# Editing a minibinder against Avd

The target is the diversity-generating retroelement protein Avd from Cyanophyceae.

Target sequence: MTSEIKRFGLGERIITGLYDLLEGLVVARYQRDKRTRLQQLNGKLDVLRYQTRLLLDFDLISHKRYQYAGQLINAIGIDLGGWIKQQRKTSLIRRQETDTLM

Starting binder sequence: DKIKKLKEYIEITLEYLEKILKAVNKGDDDDDLNEIVEELEKEFKKRSKDEAADKLIEIIKALVKLKPKTLKKAIIKFLILLLEIIKEIIEDAD

Here is the predicted structure of the unmutated complex.
Amino acid sequence: MTSEIKRFGLGERIITGLYDLLEGLVVARYQRDKRTRLQQLNGKLDVLRYQTRLLLDFDLISHKRYQYAGQLINAIGIDLGGWIKQQRKTSLIRRQETDTLM
Amino acid sequence: DKIKKLKEYIEITLEYLEKILKAVNKGDDDDDLNEIVEELEKEFKKRSKDEAADKLIEIIKALVKLKPKTLKKAIIKFLILLLEIIKEIIEDAD
């Protein structure tokens, strides 16, 4: 009975975490300082990875589903990391141009 | 029953997420994706108002606006998987 309450609560936490991730991704599209936001979202993705492992540890998902979830989380992380690197690259180009004029 | 209604919203959302995923794979544009989301929103409005249903709609609206196709697809698939898992947890808890 107590473990059933913990299982339901874990599912709710993962949904809330996904919502926060998506909300942050949408907001980041419209912000000038995207880098800090994207790094925070990458941390949220690591929490989702940990919580997905807890689903496996609680026998709520199969090993096959856990592997699939991990593949999806990794794919999201690769795209998010690429977006972070693009923001860093754009900022460095602007600094180099400014430094030349100074 | 609140739990039975939540399960119904999840089942409807899964149906429409599969439609959205197919449309993304075909290369459909944002207007086509928004039409699918509007249909989902109509299905939810046929039922009583629910805070969880409103959150699911907001998630899906944000999701279809994502520009990188690979990111959009990965998040859609993860949401599908997560909703399937939550549906099963609801069924097992009852």

All structures here, and all verdicts on whether an edit strengthens, weakens or maintains binding, are computed rather than measured.

## The loop and the ends of helix 4

What does P68L do in the loop before the binder's helix 4?

It gives a better predicted binder. Proline makes no lasting contact with the target, whereas leucine rests against Avd's D79, so the gain may come from its longer reach. P68L joins the parent sequence, the best design so far, on which each new trial builds.

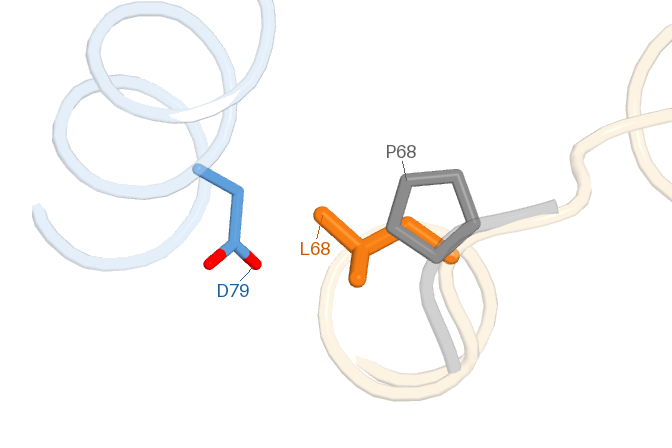
P68L beside target D79, with the old side chain in gray, the new one in orange and the target residue in blue. Only one of the repeated predictions is pictured each time, with dashes for its possible hydrogen bonds; a bond that most other predictions lack is treated as absent in the text.

How does I89Y fare near the end of helix 4?

Predicted binding is about the same, and the parent sequence keeps I89. Isoleucine touches target R7. Tyrosine does too, while also meeting Avd's E4 and F8 and hydrogen bonding to the E4 backbone. These added contacts bring no clear benefit.

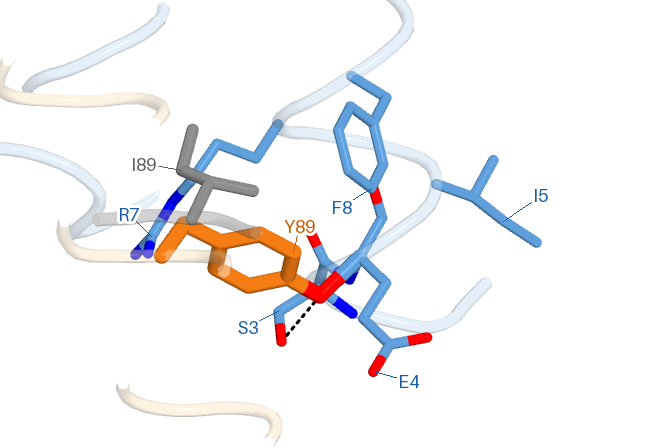
I89Y with target E4, R7 and F8.

Does L71I, early in helix 4, change anything?

The edit is predicted to be harmless but no help, and it is dropped. Leucine lies against target I76 and D79 and forms a backbone hydrogen bond to D79. Isoleucine, which branches closer to the backbone, retains only the packing against D79. Binder L68 meanwhile shifts from target D79 to W83, which may offset the loss.

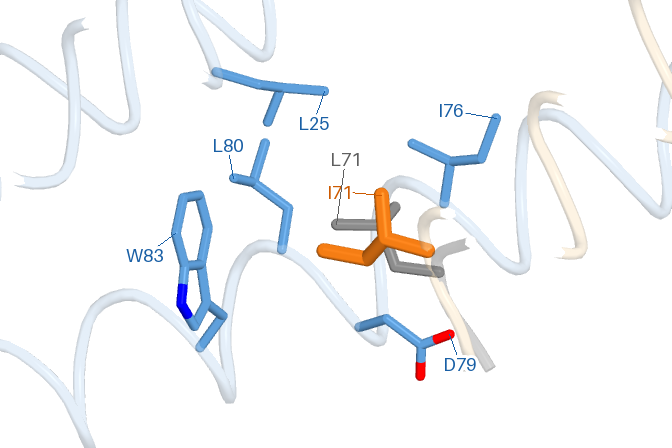
L71I among target L25, I76, D79 and W83.

What about the opposite swap, I86L, further along the helix?

The design is expected to bind about as well as before, so I86 stays. Both isomers cover target G11 and I15, and leucine also reaches target F8. Glycine has no side chain, which probably leaves room for either shape.

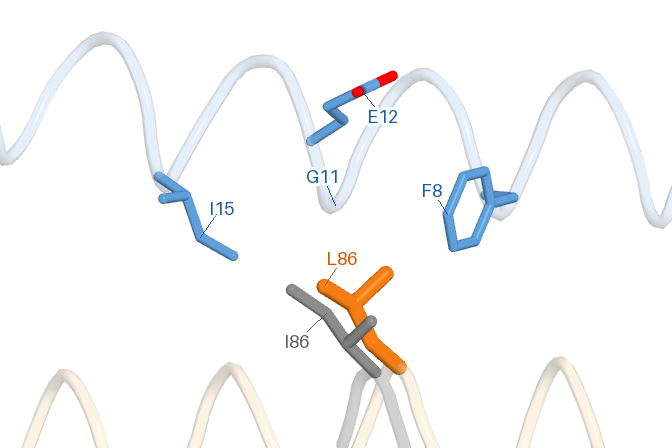
I86L with target F8, G11 and I15.

How does the binder respond to L71M?

It is predicted to bind more tightly, and L71M enters the parent sequence. Methionine preserves the packing and backbone hydrogen bond with target D79, but trades Avd's I76 for L25. Its flexible, unbranched chain may reach that nonpolar residue more easily than leucine or isoleucine can. Other contacts shift too, with binder K65 and L66 now meeting target V26 and L22, respectively.

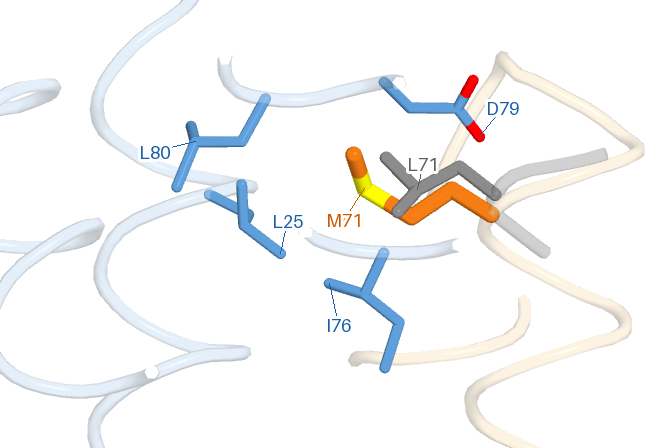
L71M among target L25, I76, D79 and L80.

## The later turns of helix 4, and helix 1

What follows from L83N in helix 4?

The result is a far poorer predicted binder, and L83 is retained. Leucine only grazes target I15, and asparagine has no persistent target partner, so direct contacts hardly explain so large a drop. A polar residue with a low preference for helices may unsettle the binder's own fold. In keeping with a wider disturbance, binder K55, K65 and L66 all lose contacts with Avd.

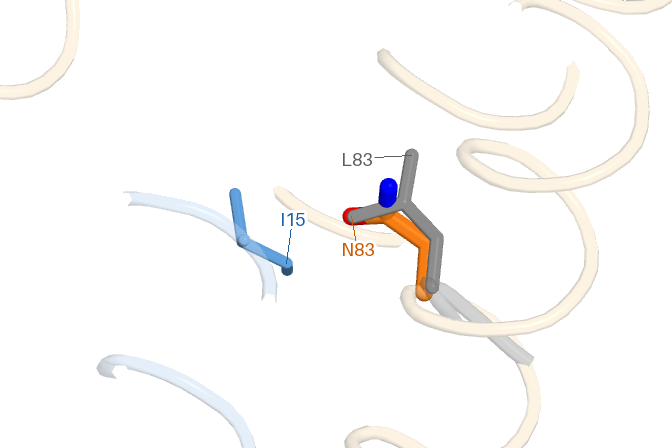
L83N near target I15.

What is the effect of I85R, in the same helix?

It is predicted to be harmful and is left out. Isoleucine makes a nonpolar contact with target I61. Arginine keeps that partner and hydrogen bonds to the backbone of target L60, but it brings a positive charge close to Avd's R65. The salt bridge from binder E84 to R65 disappears, suggesting that the electrostatic cost outweighs the new bond.

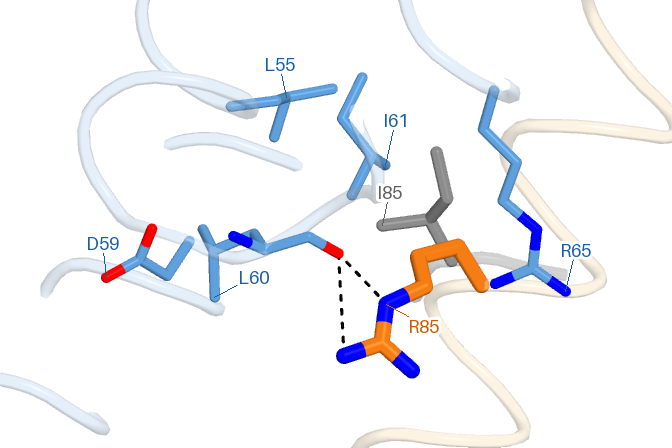
I85R with target L60, I61 and R65.

Does L6I, in the binder's helix 1, matter?

Expected binding is essentially unchanged, and the parent sequence keeps L6. Leucine and isoleucine both lean on target F8, whose aromatic ring appears to accept either nonpolar neighbor.

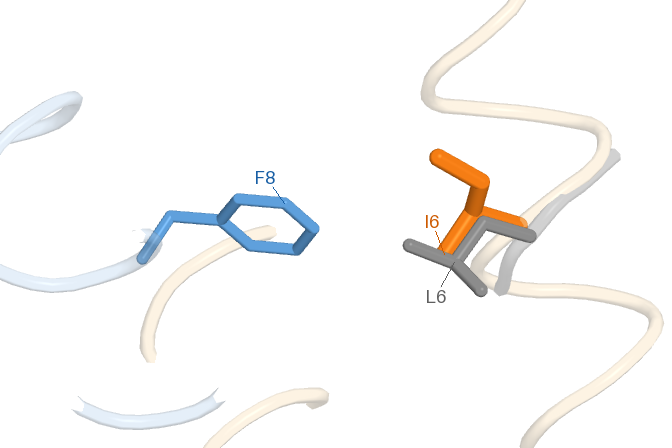
L6I beside target F8.

What happens when I89K puts a charge near the end of helix 4?

The design is neither a better nor a poorer predicted binder, so the edit is set aside. In the current parent sequence, I89 touches target R7, F8 and L60. Lysine keeps R7 and L60 but lets go of F8. Its long hydrocarbon stem may stand in for isoleucine, and since tyrosine is tolerated as well, the position looks permissive.

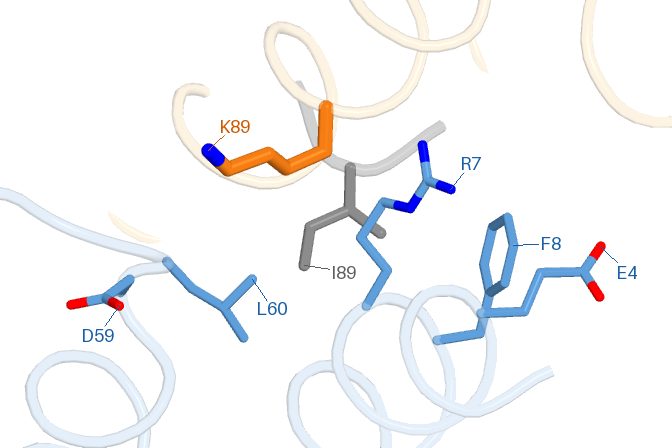
I89K with target R7, F8 and L60.

## Helix 3, the loop and their neighbors

How does I59M/T70E/L81N, spanning helices 3 and 4, turn out?

This design is predicted to bind more weakly, and none of the edits is kept. Methionine at 59 extends isoleucine's contact with target Y19 to I15, L18 and L22. Glutamate at 70, however, loses threonine's hydrogen bond to target D79 and only brushes that residue, which is also acidic. At 81, leucine's packing against Avd's R65 and A69 gives way to a hydrogen bond with R65 and a contact with Y68. Either loss could be responsible, but the trial cannot separate them.

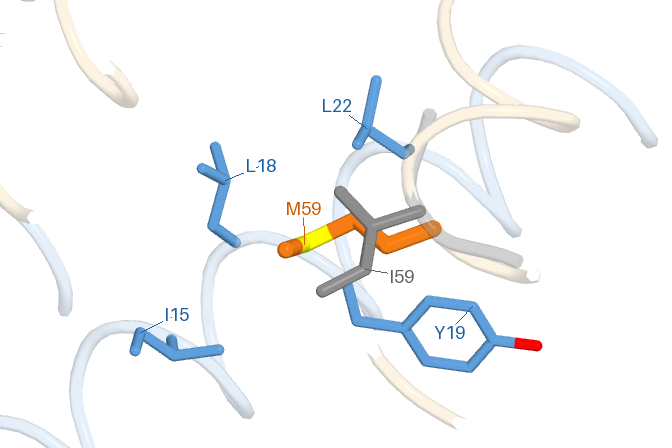
I59M with target I15, L18, Y19 and L22.

What does L68A do to the loop?

It yields what is expected to be a weaker binder, so leucine remains. Alanine loses leucine's contact with target D79 and finds no steady replacement, and the hydrogen bond from binder T70 to D79 goes too. Like the original proline, it seems too short to hold the loop against Avd.

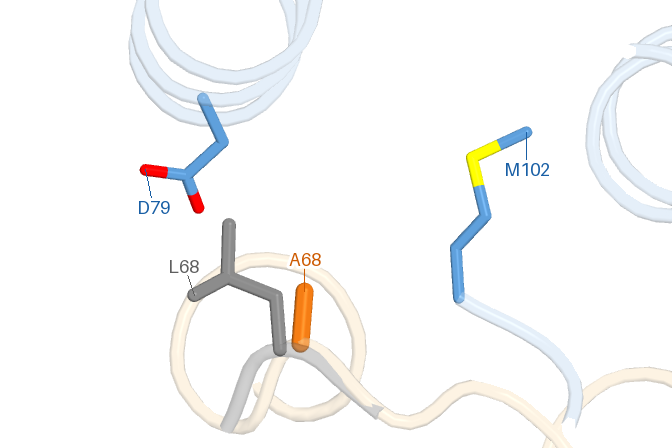
L68A with target D79 and M102.

And what does L68F do at the same spot?

Predicted binding holds roughly level, and L68 again stays. Phenylalanine leaves target D79 and settles against target W83. One contact apparently substitutes for the other, suggesting that reaching the target matters more here than the particular partner.

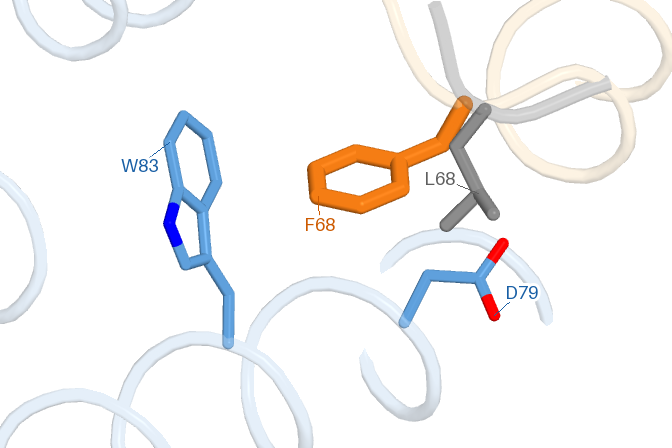
L68F with target D79 and W83.

What comes of A62Y/L68Y/A93L, in helix 3, the loop and helix 4?

Together the edits are predicted to be harmless, with no real gain, and the parent sequence is unchanged. Alanine at 62 only skims target L22 and V26, while tyrosine lies across both, along with Y19 and E23. Tyrosine at 68 exchanges target D79 for W83, and leucine at 93 firms up a faint contact with target E4. The contacts do not explain why this broader coverage adds nothing.

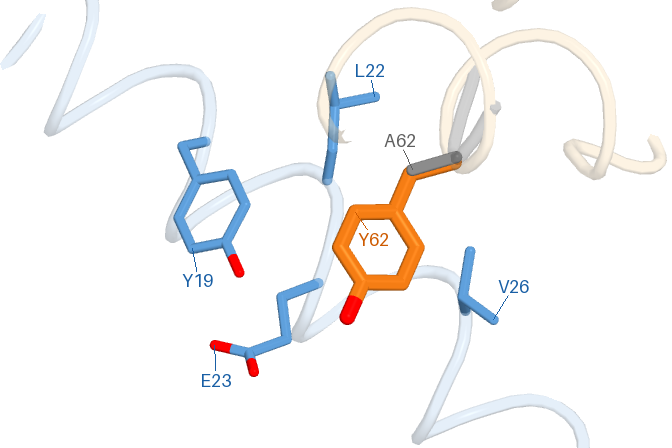
A62Y with target Y19, L22, E23 and V26.

## Along the face of helix 4

How does the binder fare with I75F/F78Y/L82M, on successive turns of helix 4?

It is expected to be a stronger binder, and all three edits pass into the parent sequence. Phenylalanine at 75 keeps isoleucine's partners, target L22 and I76, and adds L18, L21 and L25. Tyrosine at 78 preserves the ring's contacts with target I14, L18, L72 and I73 and gains a hydrogen bond to T52. Methionine at 82 stays on target I14 but exchanges I15 for L55.

Fuller packing of this leucine-rich surface and a polar partner for the new hydroxyl are both plausible reasons, although no single edit can be credited.

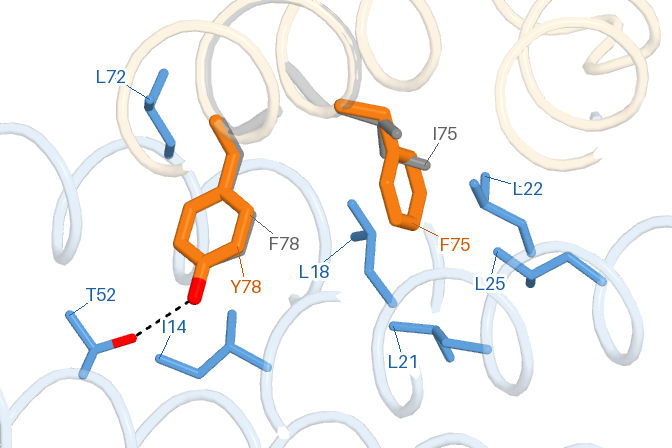
F78Y and I75F with target I14, L18, L21, L22, L25, T52 and L72.

What difference does M71R make early in the helix?

The design is predicted to bind far more weakly, and methionine stays. Arginine retains the packing and backbone hydrogen bond with target D79 and reaches W83, but it gives up L25 and forms no salt bridge. Binder T70 also loses its hydrogen bond to D79. Leucine and isoleucine manage without the L25 contact, so the larger problem is probably a charge placed in mostly nonpolar surroundings.

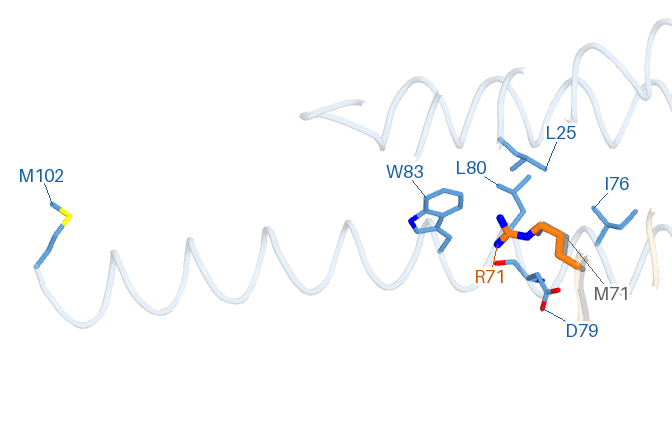
M71R among target L25, I76, D79 and W83.

What is the result of A62L/L81F/I86M, across helices 3 and 4?

It is a comparable predicted binder, and the edits are not adopted. Leucine at 62 covers target Y19, L22, E23 and V26, a patch that alanine scarcely reaches. Phenylalanine at 81 keeps target A69 but moves from R65 to L55 and I61, while methionine at 86 meets target G11 and I15 just as isoleucine does. Losses elsewhere, including the salt bridge from binder E84 to target R65, may cancel any benefit.

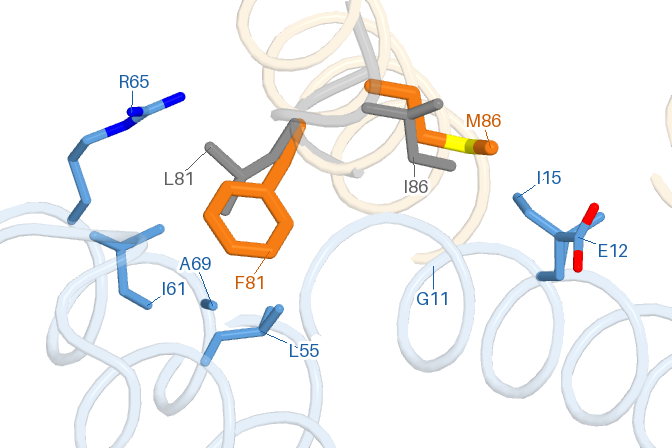
L81F and I86M with target G11, I15, L55, I61, R65 and A69.

## The whole interface

The best design overall carries P68L/L71M/I75F/F78Y/L82M. It is a far better predicted binder than the starting design, and its interface is modelled with confidence.

Final binder sequence: DKIKKLKEYIEITLEYLEKILKAVNKGDDDDDLNEIVEELEKEFKKRSKDEAADKLIEIIKALVKLKLKTMKKAFIKYLILMLEIIKEIIEDAD

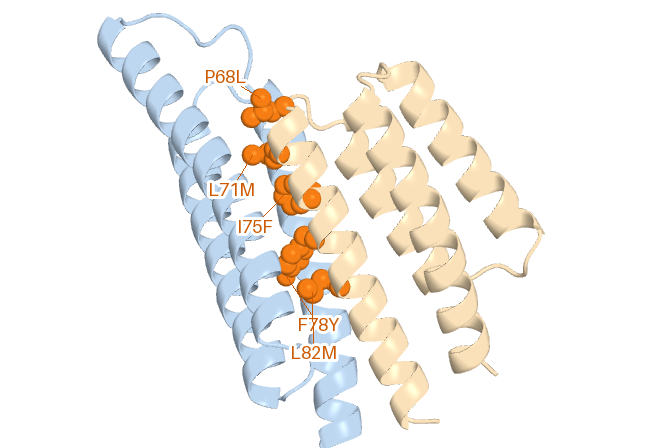
The final complex, with Avd in pale blue, the binder in pale orange and the side chains that differ from the start as orange spheres.

What does Avd want from a binder?

The predictions favor a largely nonpolar face on helix 4. Methionine is the best residue tried at binder position 71, where it reaches target L25. Binder F75, Y78 and M82 are favored as a set, with the rings covering the surface around target L18 and the tyrosine bonding to target T52. Loop position 68 needs a side chain large enough to reach Avd, such as leucine or phenylalanine. Polar contacts flank this core, with binder T70 hydrogen bonding to target D79, and binder E84 and E88 pairing with target R65.

Binder positions 6 and 86 accept similar nonpolar residues, and 89 tolerates quite different ones. Extra bulk at 62, tried only in combination, shows no advantage. The predictions argue against proline or alanine at 68, arginine at 71 or 85, and the combination I59M/T70E/L81N. They also favor leucine over asparagine at 83, even though that position hardly meets the target.